# Editing a nanobody against 6-carboxy-5,6,7,8-tetrahydropterin synthase

The target is bacterial 6-carboxy-5,6,7,8-tetrahydropterin synthase.

Target sequence: MILVRKYSFQAARKLTKIAPDHICANLHGHTFHITIRIEGPINKKNDFVMDFYDIDKIFNKSVFNLLDHKYLNDIKGLESPTTENLAKWIWNKLVKKLPILKEVNVFENDVYGCVYKGD

Starting nanobody, numbered sequentially: QVQLQESGGGLVQPGGSLRLSCAASGSISGYLWMGWYRQPPGKQREWVATIWSKGNIFYADSVKGRFAISRDNAKNTVYLQMNDLKPEDTAVYYCNANDLDSDSWGQGTQVTVSS

Co-folded model of the target and the binder:
């Protein structure tokens, strides 16, 4: 059974390894849409894979509270805050506490995003 | 923050069984999860099994059907029953407890599966 939980946060960033006249080379704000996928068996005693409130506690402490309303470029490991690097960063923050994590999706809008499955 | 101590490791033949114990210095009922990790020789530490405060249990694919995690809150102890042991299960096994604010680890116990 796969659980799906969606989050969003707002943060500022700029991309530093692109052409200087590119619009993303300037400081700007984004809403980032995060989806996590967790896979596990249904527990026979409570009929859940995992309580969403426990998932939310982990996400809030490990990801949301560190990123929301922040300048991403100042965060260790996000000095070049591409969508790809953000997805890897979020995975690395979650996977030790959620070993059943299978996927992290990061979308900046309906057009741009990435999917990271670890490794 | 509790102190954790593993025991029950040793040398065992392939197909054998061991039961690991993780004794905590205090109450374990306040931890969001407790679990077992292992570090094979020359490899990174890898996840084995987790038991959550609400009783949900998860296993790594490599140990499903062979290993069973359990806990005894009255004894402040978590167990790992390891059956049908394989040479690939050779590692130092670590107990872990987490309450979001702290991350407690034991010293580890060696498990060696060899003919």

All structures and binding effects here are inferred by computation rather than observed.

## Round 1: tyrosine in place of Asn98, phenylalanine in place of Leu100

In the binder's CDR3 loop, Asn98 has no steady contact, while Leu100 rests on the target's helical Lys57 and Ile58. The double mutant should bind about as well as the starting design, which remains the template for further edits.

Tyr98 reaches target Lys97, and Phe100 adds target Lys61. Extra contact alone does not guarantee a gain.

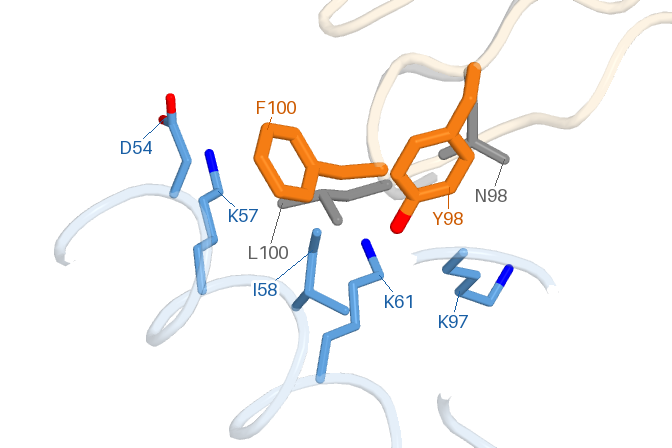
Phenylalanine in place of Leu100 and tyrosine in place of Asn98 (old gray, new orange), with target Lys57, Ile58, Lys61 and Lys97 (blue). These views use one predicted model apiece and draw its polar contacts as dashes; the discussion ignores those that don't recur across predictions.

## Round 2: asparagine in place of Trp33, glutamine in place of Asn98

Trp33, in CDR1, lies against target Ile58 and Lys97; Asn98 lacks a partner. This variant should bind more tightly than the template, and replaces it.

Asn33 only grazes target Lys97, but Gln98 packs against that lysine and hydrogen-bonds to the neighboring Lys96 backbone. Binder Asp103 gains a salt bridge to target Lys97. Glutamine's longer reach may help, though neither edit is tested alone.

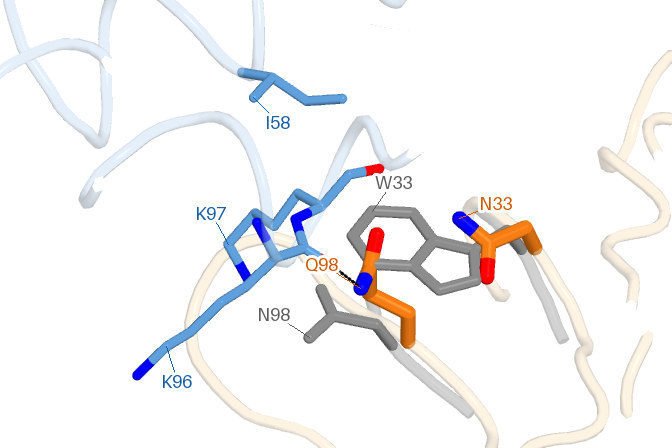
Asparagine in place of Trp33 and glutamine in place of Asn98, with target Ile58, Lys96 and Lys97.

## Round 3: histidine in place of Phe58, asparagine in place of Gln98

Phe58, in CDR2, covers target Gly40, Pro41, Val49 and Ile100; Gln98 holds target Lys96 and Lys97. Predicted binding is diminished by these edits, so the template stays.

His58 hydrogen-bonds to the target's Val49 backbone but packs only against its Ile100. Asn98 bonds to target Lys97, while the Lys96 backbone bond and binder Asp103's salt bridge disappear. Both smaller side chains may cover their sites less well.

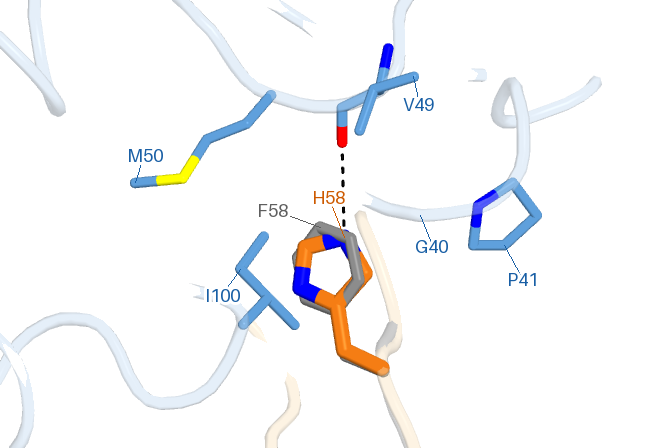
Histidine in place of Phe58, with target Gly40, Pro41, Val49 and Ile100.

## Round 4: tyrosine in place of Phe58, aspartate in place of Leu100

Phe58 occupies the patch around target Val49, and Leu100 now spans target Lys57, Ile58 and Lys61. The mutant should bind less avidly than the template, and is dropped.

Tyr58 retains broad packing and bonds to the target's Val49 backbone. Asp100 trades packing for backbone hydrogen bonds and a salt bridge to target Lys57. Lysines have long nonpolar stems, so this helix may prefer hydrophobic cover to an opposite charge.

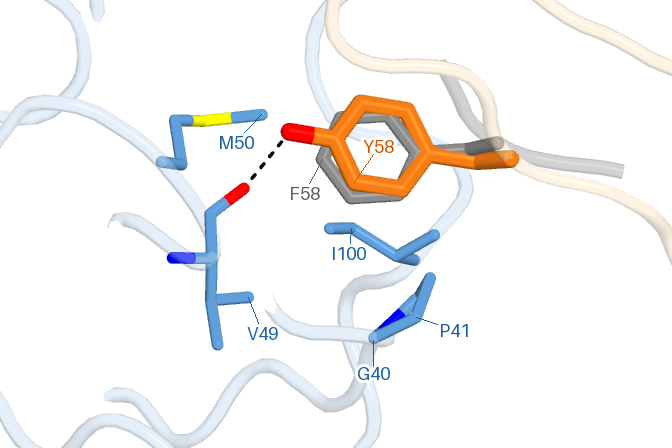
Tyrosine in place of Phe58, with target Pro41, Val49, Met50 and Ile100.

## Round 5: isoleucine in place of Leu32, glycine in place of Asn56

Leu32, in CDR1, skims target Asp54 and Ile58. Asn56, in CDR2, touches target Asn43 and hydrogen-bonds to target Asn46 and the Phe48 and Val49 backbone. The variant should bind less tightly than the template, which stands.

Ile32 settles against target Ile58, but glycine has no side chain to sustain those hydrogen bonds, a plausible cost. Binder Lys54 also loses its salt bridge to target Asp51.

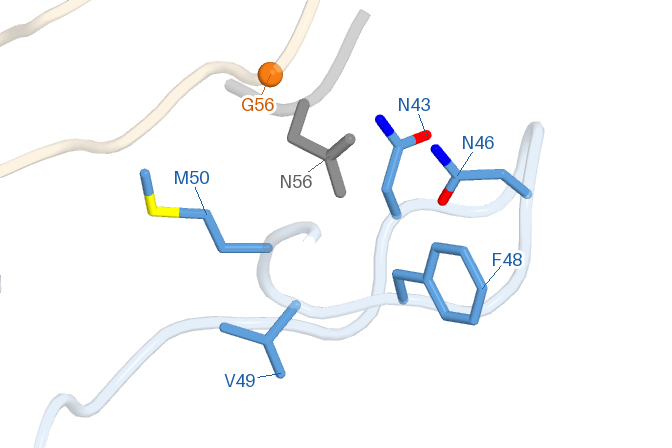
Glycine in place of Asn56, with target Asn43, Asn46, Phe48 and Val49.

## Round 6: phenylalanine in place of Trp52, tyrosine in place of Phe58 and Leu100

Trp52, in CDR2, contacts target Met50, Ile58 and Leu98; Phe58 covers the target's Val49 patch, and Leu100 its Lys57 helix. Predicted binding is enhanced, and all three edits enter the template.

Phe52 meets target Met50 and Pro99, Tyr58 bonds to the target's Val49 backbone, and Tyr100 preserves the helix packing. Binder Asn33 now hydrogen-bonds to the backbone of target Lys96 and Lys97. The smaller ring at 52 may permit this fit, though its share cannot be separated.

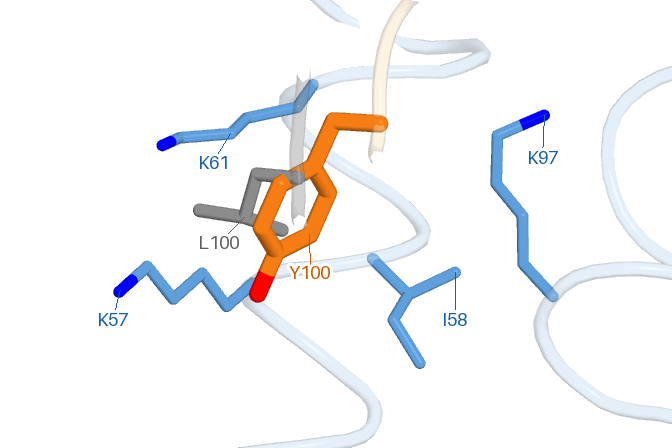
Tyrosine in place of Leu100, with target Lys57, Ile58 and Lys61.

## Round 7: aspartate in place of Asn33, phenylalanine in place of Tyr58

Both old residues bond to target backbone: Asn33 at Lys96 and Lys97, Tyr58 at Val49. The mutant should bind far less avidly than the template, and is discarded.

The binder shifts, and Asp33 finds no stable partner, while Phe58 recovers its earlier packing. Aspartate is the likelier culprit, since its charged side chain cannot donate hydrogen bonds to backbone carbonyls.

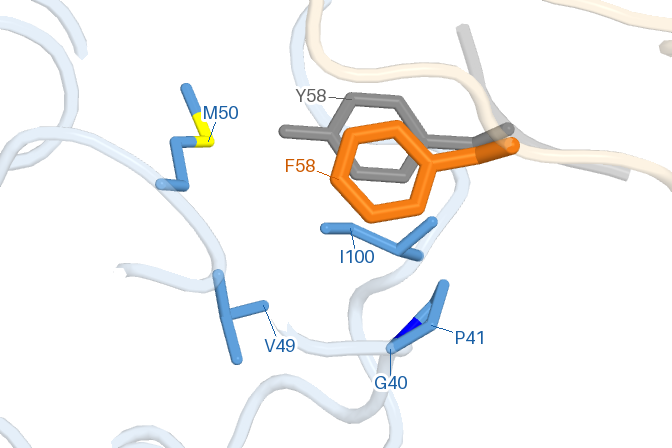
Phenylalanine in place of Tyr58, with target Gly40, Pro41, Val49 and Ile100.

## Round 8: tryptophan in place of Phe52, asparagine in place of Gln98

Phe52 sits on target Met50 and Pro99, and Gln98 on target Lys96 and Lys97. This variant should bind far less tightly, leaving the template unchanged.

Trp52 touches target Met50, Asp54, Ile58 and Leu98 but misses Pro99. Asn98 hardly reaches the lysines, and binder Asn33 loses its bond to target Lys96. A bulkier ring and shorter amide may together loosen this region.

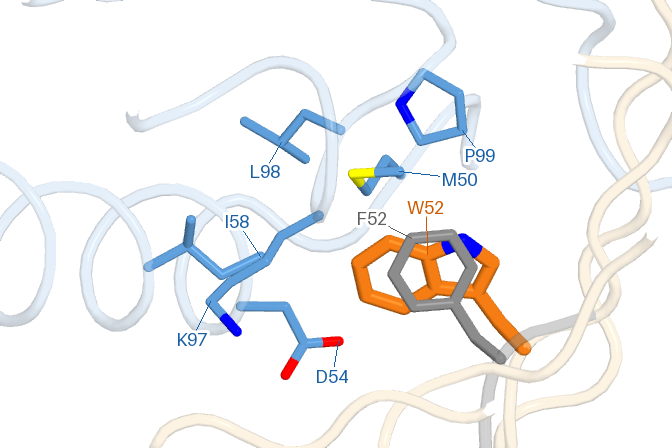
Tryptophan in place of Phe52, with target Met50, Ile58, Leu98 and Pro99.

## Round 9: phenylalanine in place of Leu32, aspartate in place of Asn56

Leu32 now contacts target Ile58 and Lys97, while Asn56 merely brushes target Met50. Modelled binding is diminished, and neither edit is kept.

Phe32 has the same partners as leucine. Asp56 hydrogen-bonds to target Asn43 but sits near target Asp54, where repulsion between like charges may outweigh the new bond.

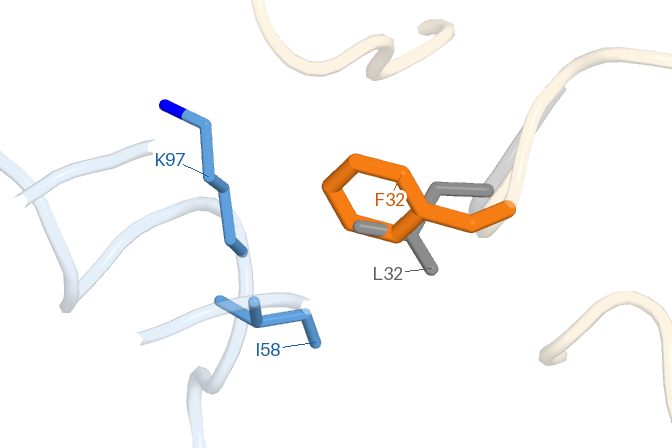
Phenylalanine in place of Leu32, with target Ile58 and Lys97.

## Round 10: tyrosine in place of Phe52, threonine in place of Asn56

Phe52 rests on target Met50 and Pro99; Asn56 only grazes that methionine. The mutant should bind much as the template does, so the template stays.

Tyr52 keeps target Met50 and exchanges Pro99 packing for a bond to the target's Lys97 backbone, perhaps an even trade. Thr56 remains peripheral.

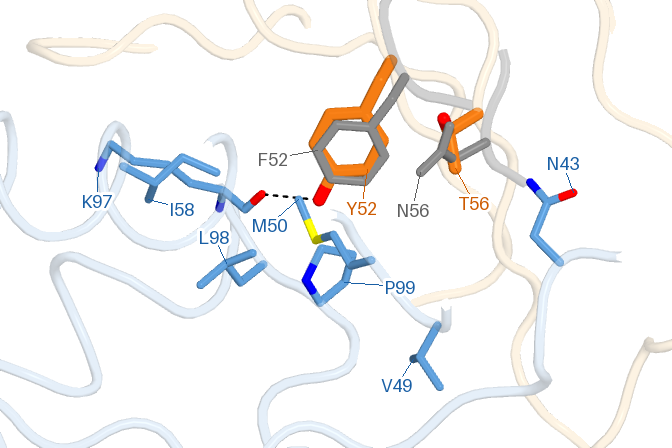
Tyrosine in place of Phe52 and threonine in place of Asn56, with target Asn43, Met50, Lys97 and Pro99.

## Round 11: methionine in place of Leu32 and Phe52

Leu32 lies on target Ile58 and Lys97, and Phe52 on target Met50 and Pro99. The variant should bind about as well as the template, which is retained.

Met32 keeps target Ile58, and Met52 keeps target Met50. Binder Asn33 loses its backbone bonds, but binder Lys54 regains the salt bridge to target Asp51, possibly compensating.

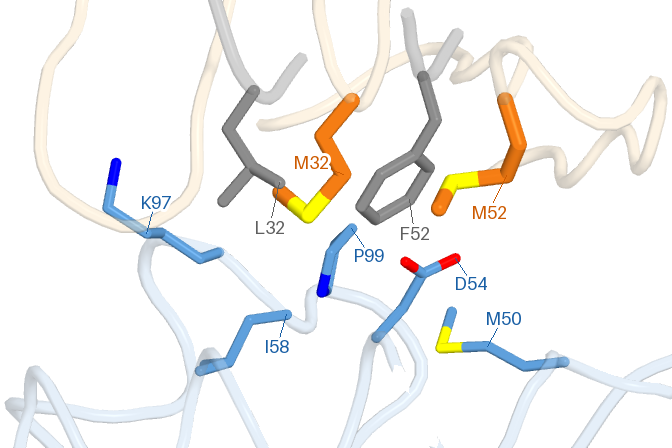
Methionine in place of Leu32 and Phe52, with target Met50, Ile58, Lys97 and Pro99.

## Round 12: isoleucine in place of Leu32, leucine in place of Asp101

Leu32 touches target Ile58 and Lys97. Asp101, in CDR3, originally paired with target Lys61 but now has no steady contact. Computed binding is enhanced, making this the template.

Ile32 keeps leucine's partners, while Leu101 reaches target Leu66. Binder Gln98 gains a hydrogen bond to target Lys97, and Tyr100 a backbone hydrogen bond with target Ser62. Exchanging an idle charge for hydrophobic contact plausibly helps, though Ile32 may contribute.

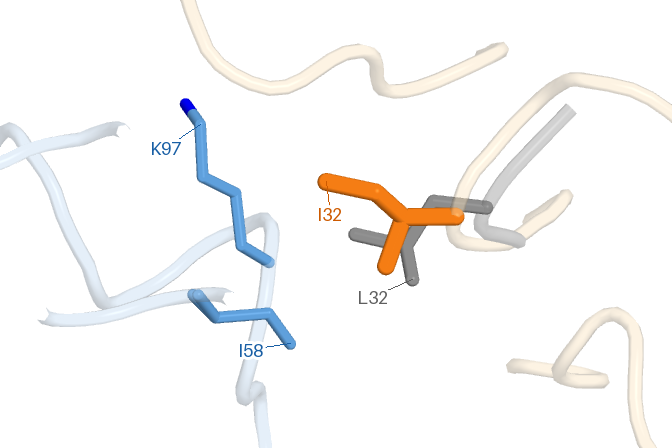
Isoleucine in place of Leu32, with target Ile58 and Lys97.

## Round 13: leucine in place of Gln98 and Asp103, threonine in place of Tyr100

In CDR3, Gln98 engages target Lys96 and Lys97, Tyr100 covers the target's Lys57 helix, and Asp103 skims target Lys96. The mutant should bind far less avidly than the template, and is set aside.

The binder moves. Its Leu98 meets target Ile58 and Lys97, and its Leu103 meets target Lys96, but Thr100 scarcely reaches the helix. The new packing probably cannot replace tyrosine's coverage and glutamine's hydrogen bond.

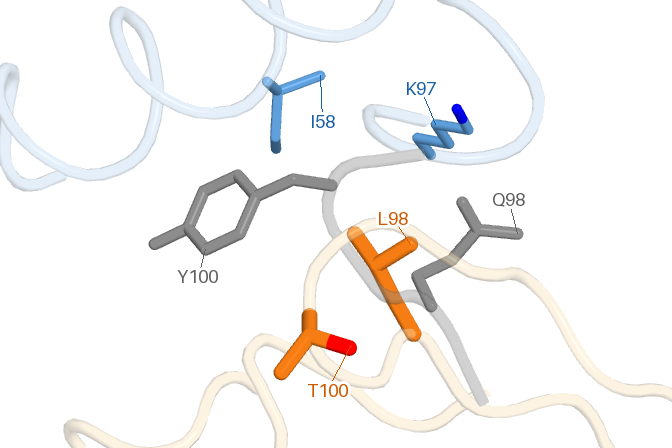
Threonine in place of Tyr100 and leucine in place of Gln98, with target Ile58 and Lys97, the old binder overlaid on the new pose.

## Round 14: serine in place of Thr50, lysine in place of Tyr100, glutamine in place of Leu101

Thr50, in CDR2, touches target Pro99; Tyr100 spans target Lys57, Ile58 and Lys61; Leu101 meets target Leu66. The variant should bind far less tightly, so the template holds.

No reliable pose emerges, so contacts cannot explain the result. Reduced hydrophobic surface and a positive charge near target lysines are possible causes.

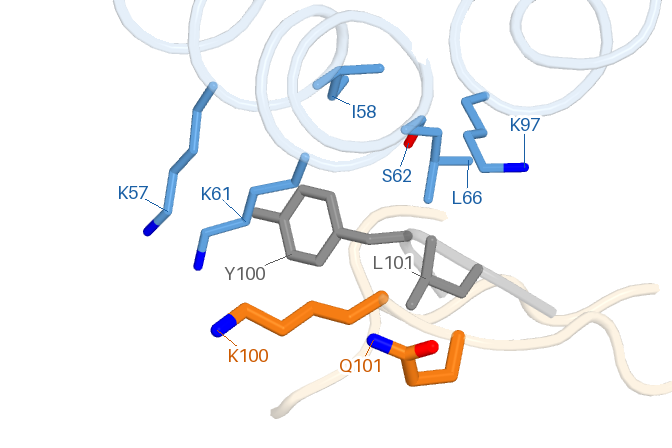
Lysine in place of Tyr100 and glutamine in place of Leu101, overlaid on the template's pose, with target Lys57, Lys61 and Leu66.

## Round 15: tryptophan in place of Phe52, aspartate in place of Leu101, serine in place of Asp103

Phe52 contacts target Met50, Lys97 and Pro99, Leu101 meets target Leu66, and Asp103 brushes target Lys96. Predicted binding is greatly diminished, and the edits are dropped.

Trp52 lies on target Met50 and Ile58, again missing Pro99. Asp101 has no steady partner, and Ser103 stays marginal. The losses at 52 and 101 probably matter most.

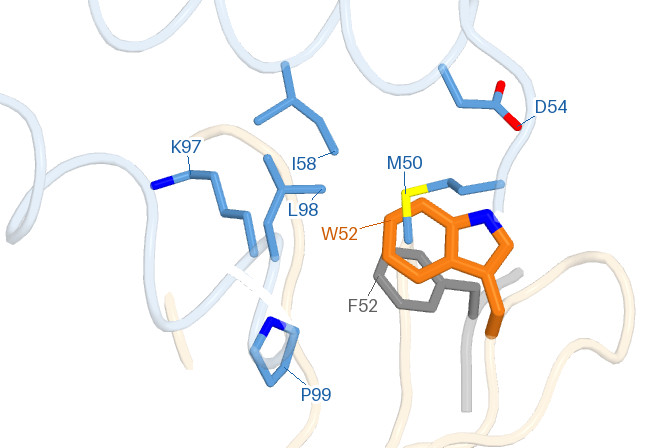
Tryptophan in place of Phe52, with target Met50, Ile58, Lys97 and Pro99.

## Round 16: arginine in place of Tyr58, tryptophan in place of Asp99

Tyr58 bonds to the target's Val49 backbone and touches its Ile100; Asp99, in CDR3, grazes target Lys97. The mutant should bind far less avidly than the template, and is not kept.

It cannot be placed with confidence, leaving the cause uncertain. Arginine may suit the nonpolar patch poorly, or tryptophan may crowd CDR3.

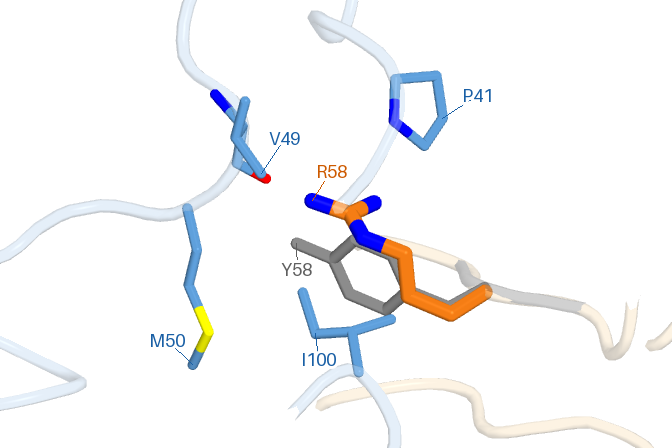
Arginine in place of Tyr58, overlaid on the template's pose, with target Pro41, Val49, Met50 and Ile100.

## What this target wants from a binder

The best design is the round 12 template, predicted to bind far better than the start. It carries Ile32, Asn33, Phe52, Tyr58, Gln98, Tyr100 and Leu101.

Final sequence: QVQLQESGGGLVQPGGSLRLSCAASGSISGYINMGWYRQPPGKQREWVATIFSKGNIYYADSVKGRFAISRDNAKNTVYLQMNDLKPEDTAVYYCNAQDYLSDSWGQGTQVTVSS

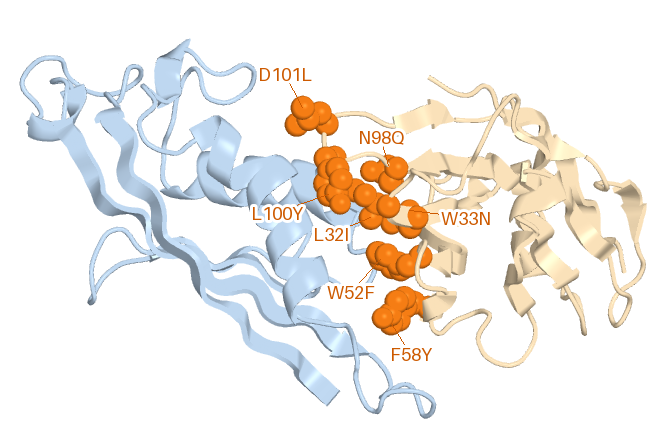
The final complex, with the target pale blue, the binder pale orange and changed side chains as orange spheres.

The predictions favor nonpolar cover along the target's helical surface: a large side chain such as tyrosine at binder position 100 over Lys57, Ile58 and Lys61, leucine at 101 against Leu66, and an aliphatic residue at 32. Around target Lys96 and Lys97, they favor neutral amides: asparagine at binder position 33 and the longer glutamine at 98.

On the target's loops, they favor phenylalanine at binder position 52 over Met50 and Pro99, with tyrosine or methionine tolerated, and tyrosine at 58 beside Val49 and Ile100. Unchanged binder residues add support: Trp47 and Thr50 on target Pro99, Tyr37 and Trp105 on target Lys96, and Lys54 paired with target Asp54.

The predictions disfavor aspartate at binder positions 33, 56 and 101, charged or small residues at 100, histidine or arginine at 58, tryptophan at 52, and asparagine at 98. Because the edits always come in groups, each single-position preference remains an inference.